Interviewer: The starting design is an antibody Fv against the PH domain of rat inactive phospholipase C-like protein 1.

Target: SFMQAGCELKKVRPNSRIYNRFFTLDTDLQALRWEPSKKDLEKAKLDISAIKEIRLGKNTETFRNNGLADQICEDCAFSILHGENYESLDLVANSADVANIWVSGLRYLVS

Starting design: VH: QVQLVQSGAEVKKPGASVKVSCKASGYSFISYFMHWVRQAPGQGLEWMGYILPSHDYTKYNEKFRGKATMTSDTSASTAYMELSSLRSDDTAVYYCAREDGFNDGLYYWGQGTTVTVSS VL: DIVMTQSPSTLSASVGDRVTITCKASQDVFLLLAWYQQKPGKAPKLLISDADKLQSGVPSRFSGSGSGTEFTLTISSLQPDDFATYFCQQSANYPWTFGQGTKLEIK

Backbone model:
């Protein structure tokens, strides 16, 4: 229910770019969505069924290639690996507790 | 064309409340954060908080928690900010503003609503 | 709260001058820094987002740079329309905070 109510996470991109986004889990538990989206035609989303791995910490290529990654708290970071190419959605929570809620909840859903 | 149109100026006595409106058009109202920013006479800008109408999610600058209440009416594409227990130092111009949609910059602004609190 | 300190508070300059305004954050804000222009009686106008991304419709004489805790807005050749007050704003931590402003005046 916490994840369905939603919370803010920072979405990490290469080249030191980090964006504030509001993430929610759909009520039917089938997809993760975030707002805002650049195109306003369709919200950014990730089907739960497409998730391959939930990884705690800063252990992805995107985190390693972000020039400001050293300033990001390891315990607040996690990544969602998804799709056929194992692309990463790299996220930073406001606290370790929030990161753990997301990691635990998503691991449960994919199991 | 994105447009934010705010309600008109208000003159209030101390202890009263006021509700400022911000009517949005030209975009999907529920999908973007609506921010409130105030500017006291001759002063700088202060971020007051925001609302995301799709989830009725609010975040307040703690300085204004208990003073300001942010709500929205999705059927009217209108955001509201109510200020309670008004004091003379609440006199300011209050702006609604929307982020660009990809980054946090506040690209779209209402014209501002002047709230004057005087005895 | 992250304190944003602009310098100078007031700047007198002539048309054609190169003008630099500095914004210092009390904590690391990454690249989550915006610059606004405000003229009397008007709402602020977004000039630059994400430290260096020039907004559509903003003249190319405006540029932004910096990261972390120190940021700069530069106007390469000052025009009459540029006399205004300028604010920086961080969006890395809540509450979002603005600098105190820099008033750019005609010399």

How does it sit?

Designer: VH Phe33, Leu52, His55 and Tyr57 gather around target Phe22, while VL Phe30 lies against target Ile18, Leu68, Gln71 and Ile72. Numbering is sequential along each chain, and residues without VH or VL are the target's. All structures and outcomes here are model predictions, so experiments might show otherwise.

Interviewer: With that as the template, what does VL Leu32Asp do?

Designer: The leucine only grazes Lys10, Ile18 and Asn20, yet this candidate ranks far worse. It has no reliable placement, perhaps because a charge is costly beside hydrophobic Ile18.

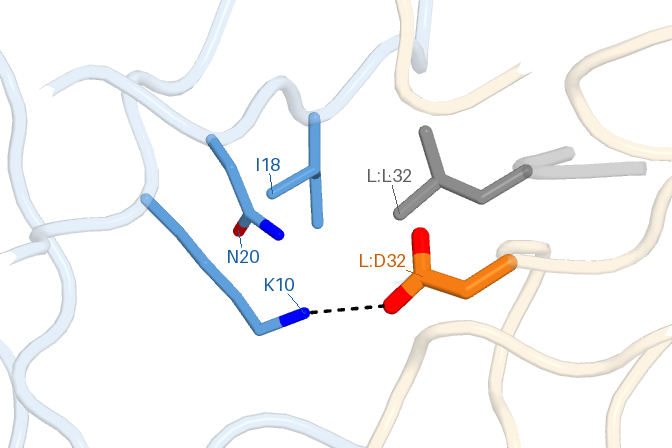
VL Leu32Asp (old side chain gray, new orange) with target Lys10, Ile18 and Asn20 (blue). Throughout, dashed lines are the polar contacts of just the one model drawn; only those that persist from model to model count as bonds in the text.

Interviewer: And VH Phe33Tyr with VL Phe30Trp?

Designer: VH Phe33 rests on Phe22 and Pro36, and VL Phe30 covers the Ile18 patch. The predicted loss is large, and the pose uncertain. Either enlarged side chain might crowd its neighbours.

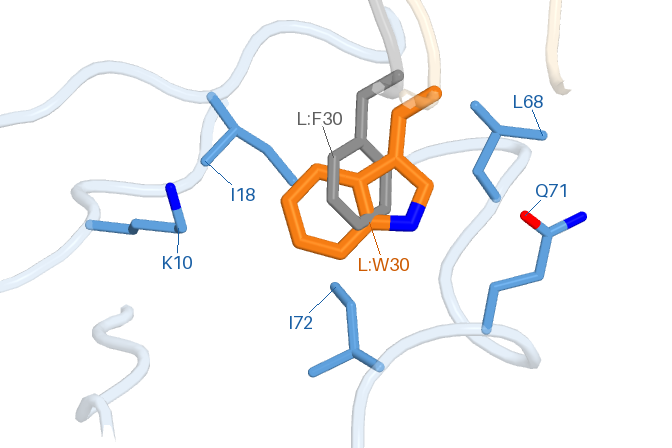
VL Phe30Trp with target Ile18, Leu68, Gln71 and Ile72.

Interviewer: What about VH Ser31Leu with VH Tyr57Met?

Designer: The serine skims Glu35, Pro36, Asp40 and Lys43; the tyrosine lies against Glu8 and Phe22. The pair ranks far lower, without a dependable pose. Losing the aromatic contact may matter, though neither substitution is isolated.

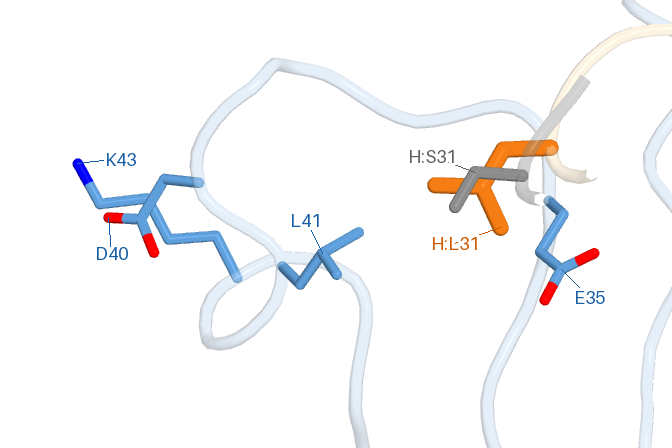
VH Ser31Leu with target Glu35, Asp40 and Lys43.

Interviewer: VH Gly101Ile with VL Asp52Glu?

Designer: The glycine brushes Pro36, Ser37 and Lys38, and the aspartate forms a salt bridge with Arg17. The ranking hardly moves. Isoleucine meets Lys38 and makes a backbone hydrogen bond to Arg21, while glutamate loses the bridge, so the effects may cancel.

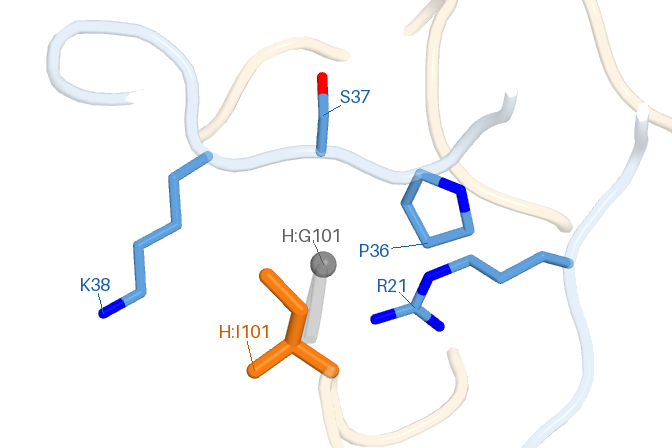
VH Gly101Ile with target Arg21, Pro36 and Lys38.

Interviewer: How do VH Lys59Tyr and VH Glu99Val fare?

Designer: The lysine just reaches Glu8, and the glutamate rests on Pro36. The modelled interface deteriorates sharply. With no trustworthy pose, the contacts cannot say why.

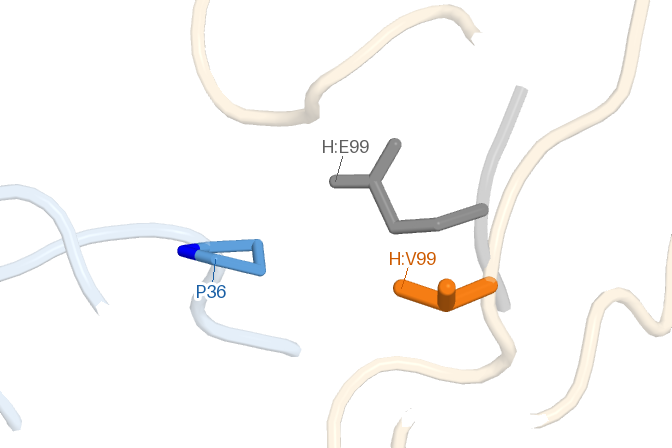
VH Glu99Val with target Pro36.

Interviewer: And VH Phe102Asp?

Designer: This CDR-H3 phenylalanine contacts Tyr19 and Lys38, with a backbone hydrogen bond to Arg21. The candidate ranks about level, so the template stays. Aspartate keeps the Arg21 and Lys38 contacts while VH Asn103 picks up Tyr19, suggesting the ring is dispensable.

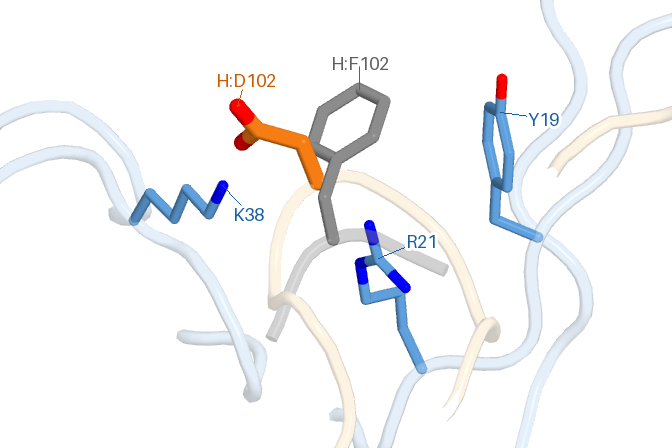
VH Phe102Asp with target Tyr19, Arg21 and Lys38.

Interviewer: VH Leu52Asn with VH Gly101Trp?

Designer: The leucine sits on Phe22, and the glycine lies near the Pro36 loop. This ranks far worse and finds no clear placement. Asparagine may sacrifice hydrophobic packing, or tryptophan may be too bulky.

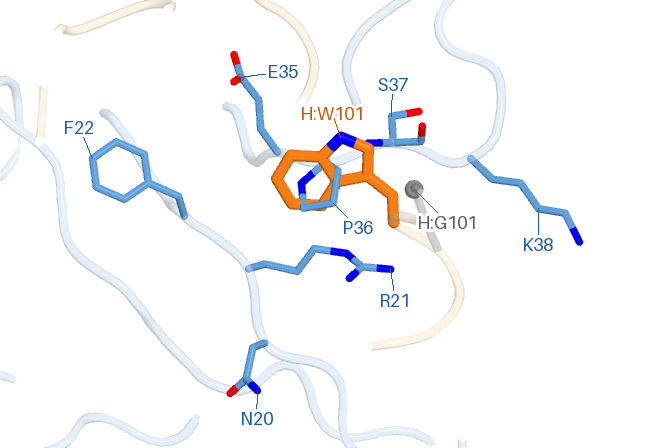
VH Gly101Trp, laid onto the template's pose, with target Arg21, Pro36 and Lys38.

Interviewer: What happens with VH Asp104Tyr and VL Tyr94Arg?

Designer: The aspartate hydrogen-bonds to Asn20, and the tyrosine to Glu8. A large predicted loss follows. The pose is unresolved, possibly because both bonds depend on side chains of the original shape.

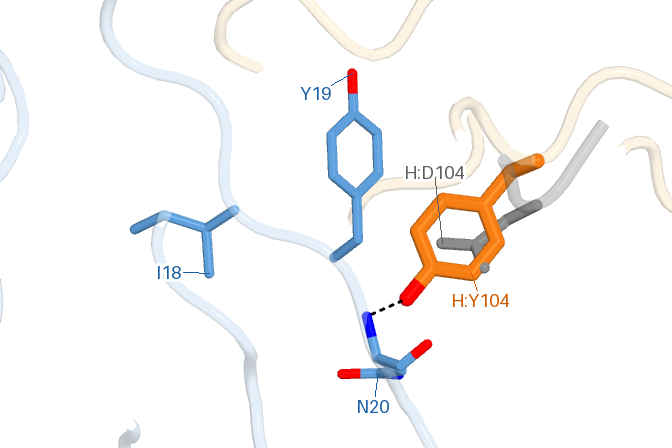
VH Asp104Tyr with target Ile18, Tyr19 and Asn20.

Interviewer: VH Tyr32Glu with VH Ser54Tyr?

Designer: The tyrosine touches Pro36 and hydrogen-bonds to Asp40; the serine bonds to Glu35. The candidate ranks far lower, with no settled pose. Glutamate could repel Asp40, and a ring may not fit the serine's space.

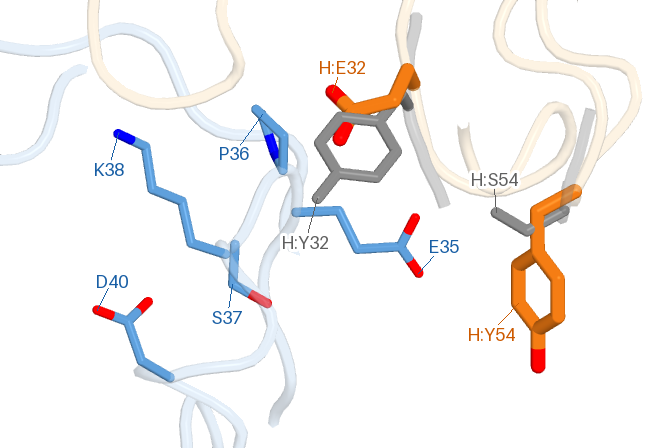
VH Tyr32Glu and VH Ser54Tyr with target Glu35, Pro36 and Asp40.

Interviewer: And VH Ser31Arg with VL Phe30Asp?

Designer: The serine lies near Glu35 and Asp40, the phenylalanine on the Ile18 patch. The modelled interface deteriorates greatly, leaving the placement uncertain. A charge on that largely hydrophobic patch is one plausible cause.

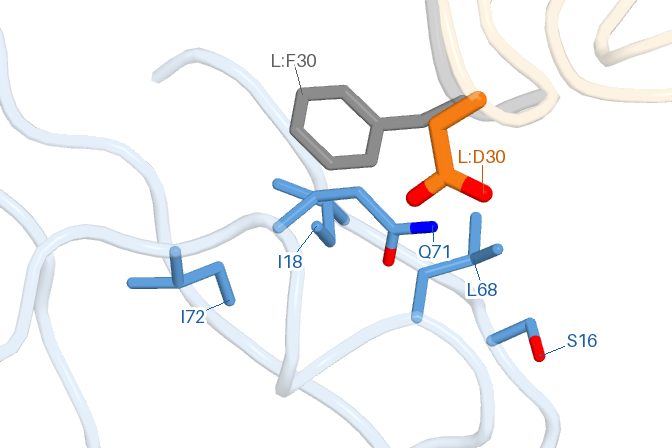
VL Phe30Asp, laid onto the template's pose, with target Ile18, Leu68 and Ile72.

Interviewer: What about VH Ser31His?

Designer: That serine makes only glancing contacts around Glu35. This candidate ranks better and becomes the template. Histidine hydrogen-bonds to Glu35 and lies against it and Leu41, so its polar ring probably spans a gap that serine cannot.

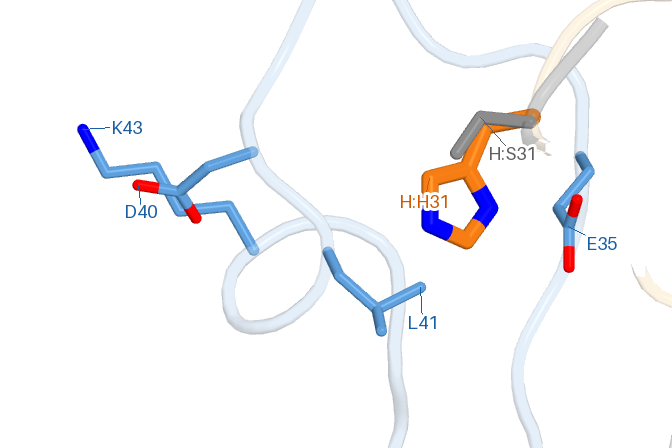
VH Ser31His with target Glu35 and Leu41.

Interviewer: VH Leu52Tyr with VH Tyr57Val?

Designer: Both original residues touch Phe22; in this template the leucine also meets Glu35, and the tyrosine hydrogen-bonds to Glu8. The pair ranks far worse. No reliable pose emerges, perhaps because redistributing bulk spoils the fit around Phe22.

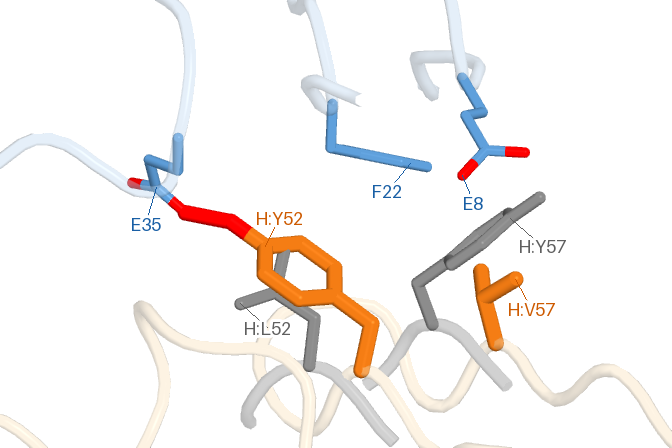
VH Leu52Tyr and VH Tyr57Val with target Glu8, Phe22 and Glu35.

Interviewer: And VH Tyr57Met with VH Asp104Ile?

Designer: The tyrosine bonds to Glu8, and the aspartate to Asn20. The predicted loss is large, and the placement doubtful. Neither nonpolar replacement is suited to those hydrogen bonds, which may explain it.

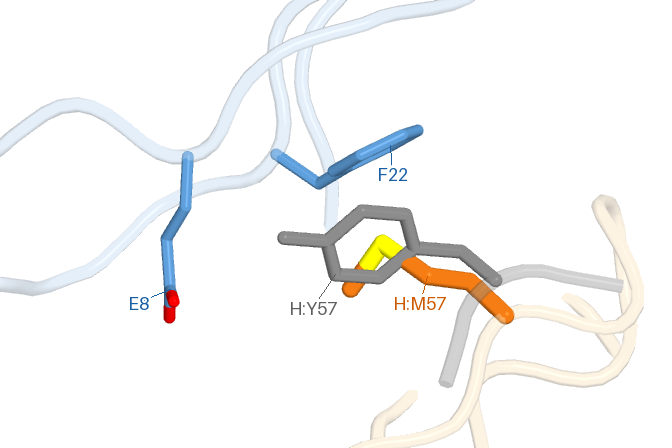
VH Tyr57Met with target Glu8 and Phe22.

Interviewer: How about VH Tyr57His with VL Leu32Phe?

Designer: The tyrosine engages Glu8 and Phe22, and the leucine rests on Ile18. This ranks far lower. Phenylalanine keeps Ile18 and histidine keeps Phe22 but loses Glu8, while VH Phe33 leaves Phe22 and VH Glu99 leaves Pro36. That looser packing may be responsible.

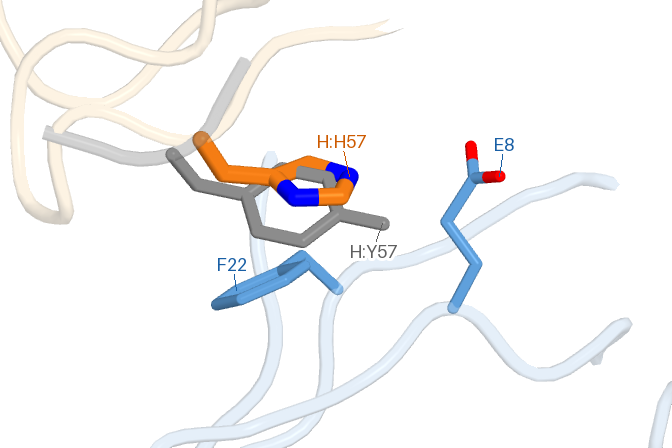
VH Tyr57His with target Glu8 and Phe22.

Interviewer: VL Phe30Leu?

Designer: The ring spans Ile18, Leu68, Gln71 and Ile72. The ranking is essentially unchanged, and the template stays. Leucine retains only Gln71, so full coverage of the patch seems unnecessary.

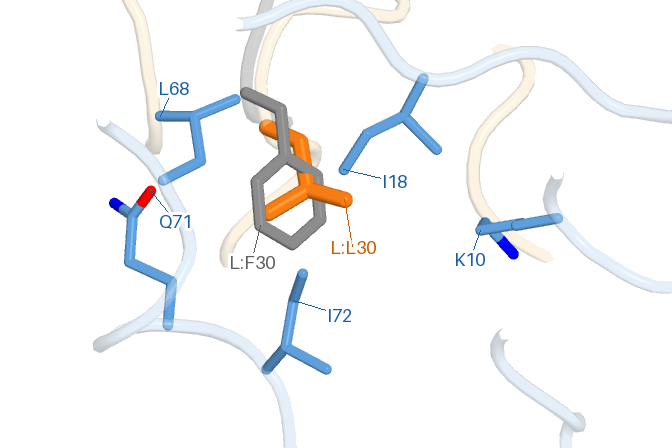
VL Phe30Leu with target Ile18, Leu68, Gln71 and Ile72.

Interviewer: And VH Phe102Asp with VL Ala92Phe?

Designer: VH Phe102 contacts Tyr19, Arg21 and Lys38; the alanine makes a backbone hydrogen bond to Lys10. The result is a predicted gain, and both substitutions join the template. VL Phe92 keeps that bond and adds packing against Lys10, while VH Asp102 and VH Asp100 form salt bridges with Lys38. Since VH Phe102Asp alone is neutral on the earlier template, the new ring or the combination probably matters.

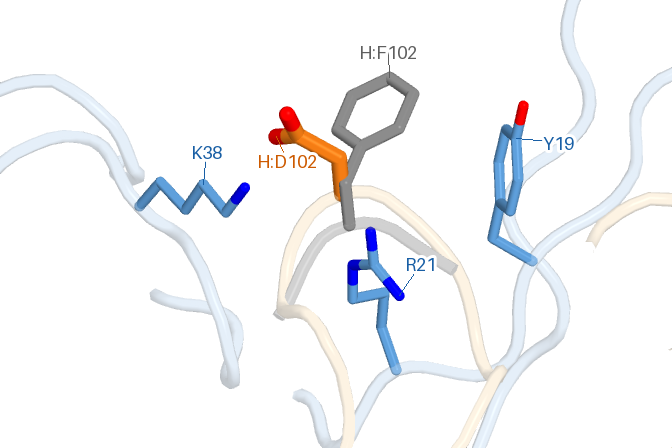
VH Phe102Asp with target Tyr19, Arg21 and Lys38.

Interviewer: What about VL Phe30Leu with VL Leu32Ser?

Designer: Both original residues touch Ile18, with the ring extending to Leu68, Gln71 and Ile72. The modelled interface improves, and both substitutions are kept. VL Leu30 meets Ile18, Leu68 and Gln71, VL Ser32 grazes Ile18, and VL Asp28 gains a hydrogen bond to Gln71. The small, uncharged serine may let CDR-L1 settle closer.

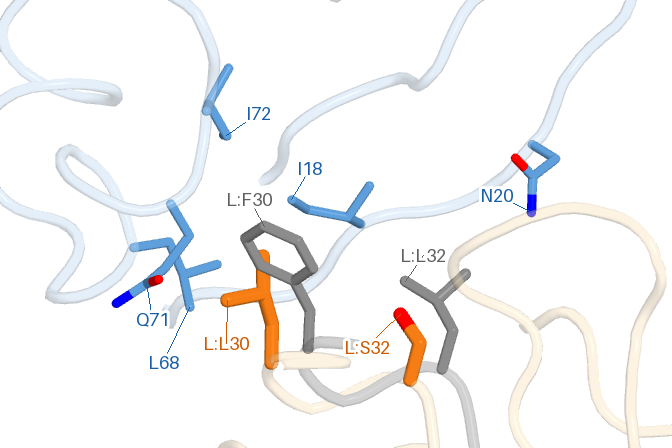
VL Phe30Leu and VL Leu32Ser with target Ile18, Leu68 and Gln71.

Interviewer: Which design ranks highest overall?

Designer: This one, carrying VH Ser31His, VH Phe102Asp, VL Phe30Leu, VL Leu32Ser and VL Ala92Phe. It ranks far higher than the start, with a confidently predicted interface.

Its sequence: VH: QVQLVQSGAEVKKPGASVKVSCKASGYSFIHYFMHWVRQAPGQGLEWMGYILPSHDYTKYNEKFRGKATMTSDTSASTAYMELSSLRSDDTAVYYCAREDGDNDGLYYWGQGTTVTVSS VL: DIVMTQSPSTLSASVGDRVTITCKASQDVLLSLAWYQQKPGKAPKLLISDADKLQSGVPSRFSGSGSGTEFTLTISSLQPDDFATYFCQQSFNYPWTFGQGTKLEIK

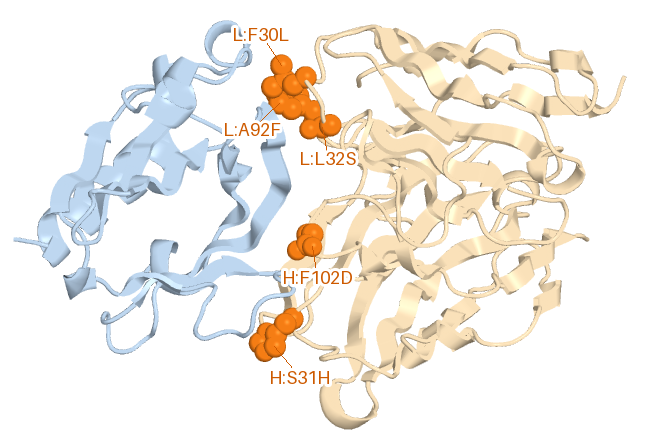
The final complex, target pale blue and binder pale orange, with substituted side chains as orange spheres.

Interviewer: What does this target want from a binder?

Designer: The predictions favor hydrophobic and aromatic packing around Phe22, supplied by VH Phe33, Leu52, His55 and Tyr57. Nearby, they favor hydrogen-bond donors for the target's acids: VH Tyr50 and VL Tyr94 for Glu8, and VH His31, Ser54 and His55 for Glu35. Acidic side chains suit CDR-H3, where VH Asp100 and VH Asp102 face Lys38 and VH Asp104 engages Asn20 and Arg21. They also favor VL Phe92 against Lys10, and VL Leu30 on the Ile18 patch together with small VL Ser32.

They argue against aspartate at VL position 32. Disturbing the Phe22 cluster or replacing the partners of Glu8 and Asn20 also looks unfavorable, though that evidence comes from paired substitutions and cannot single out one residue.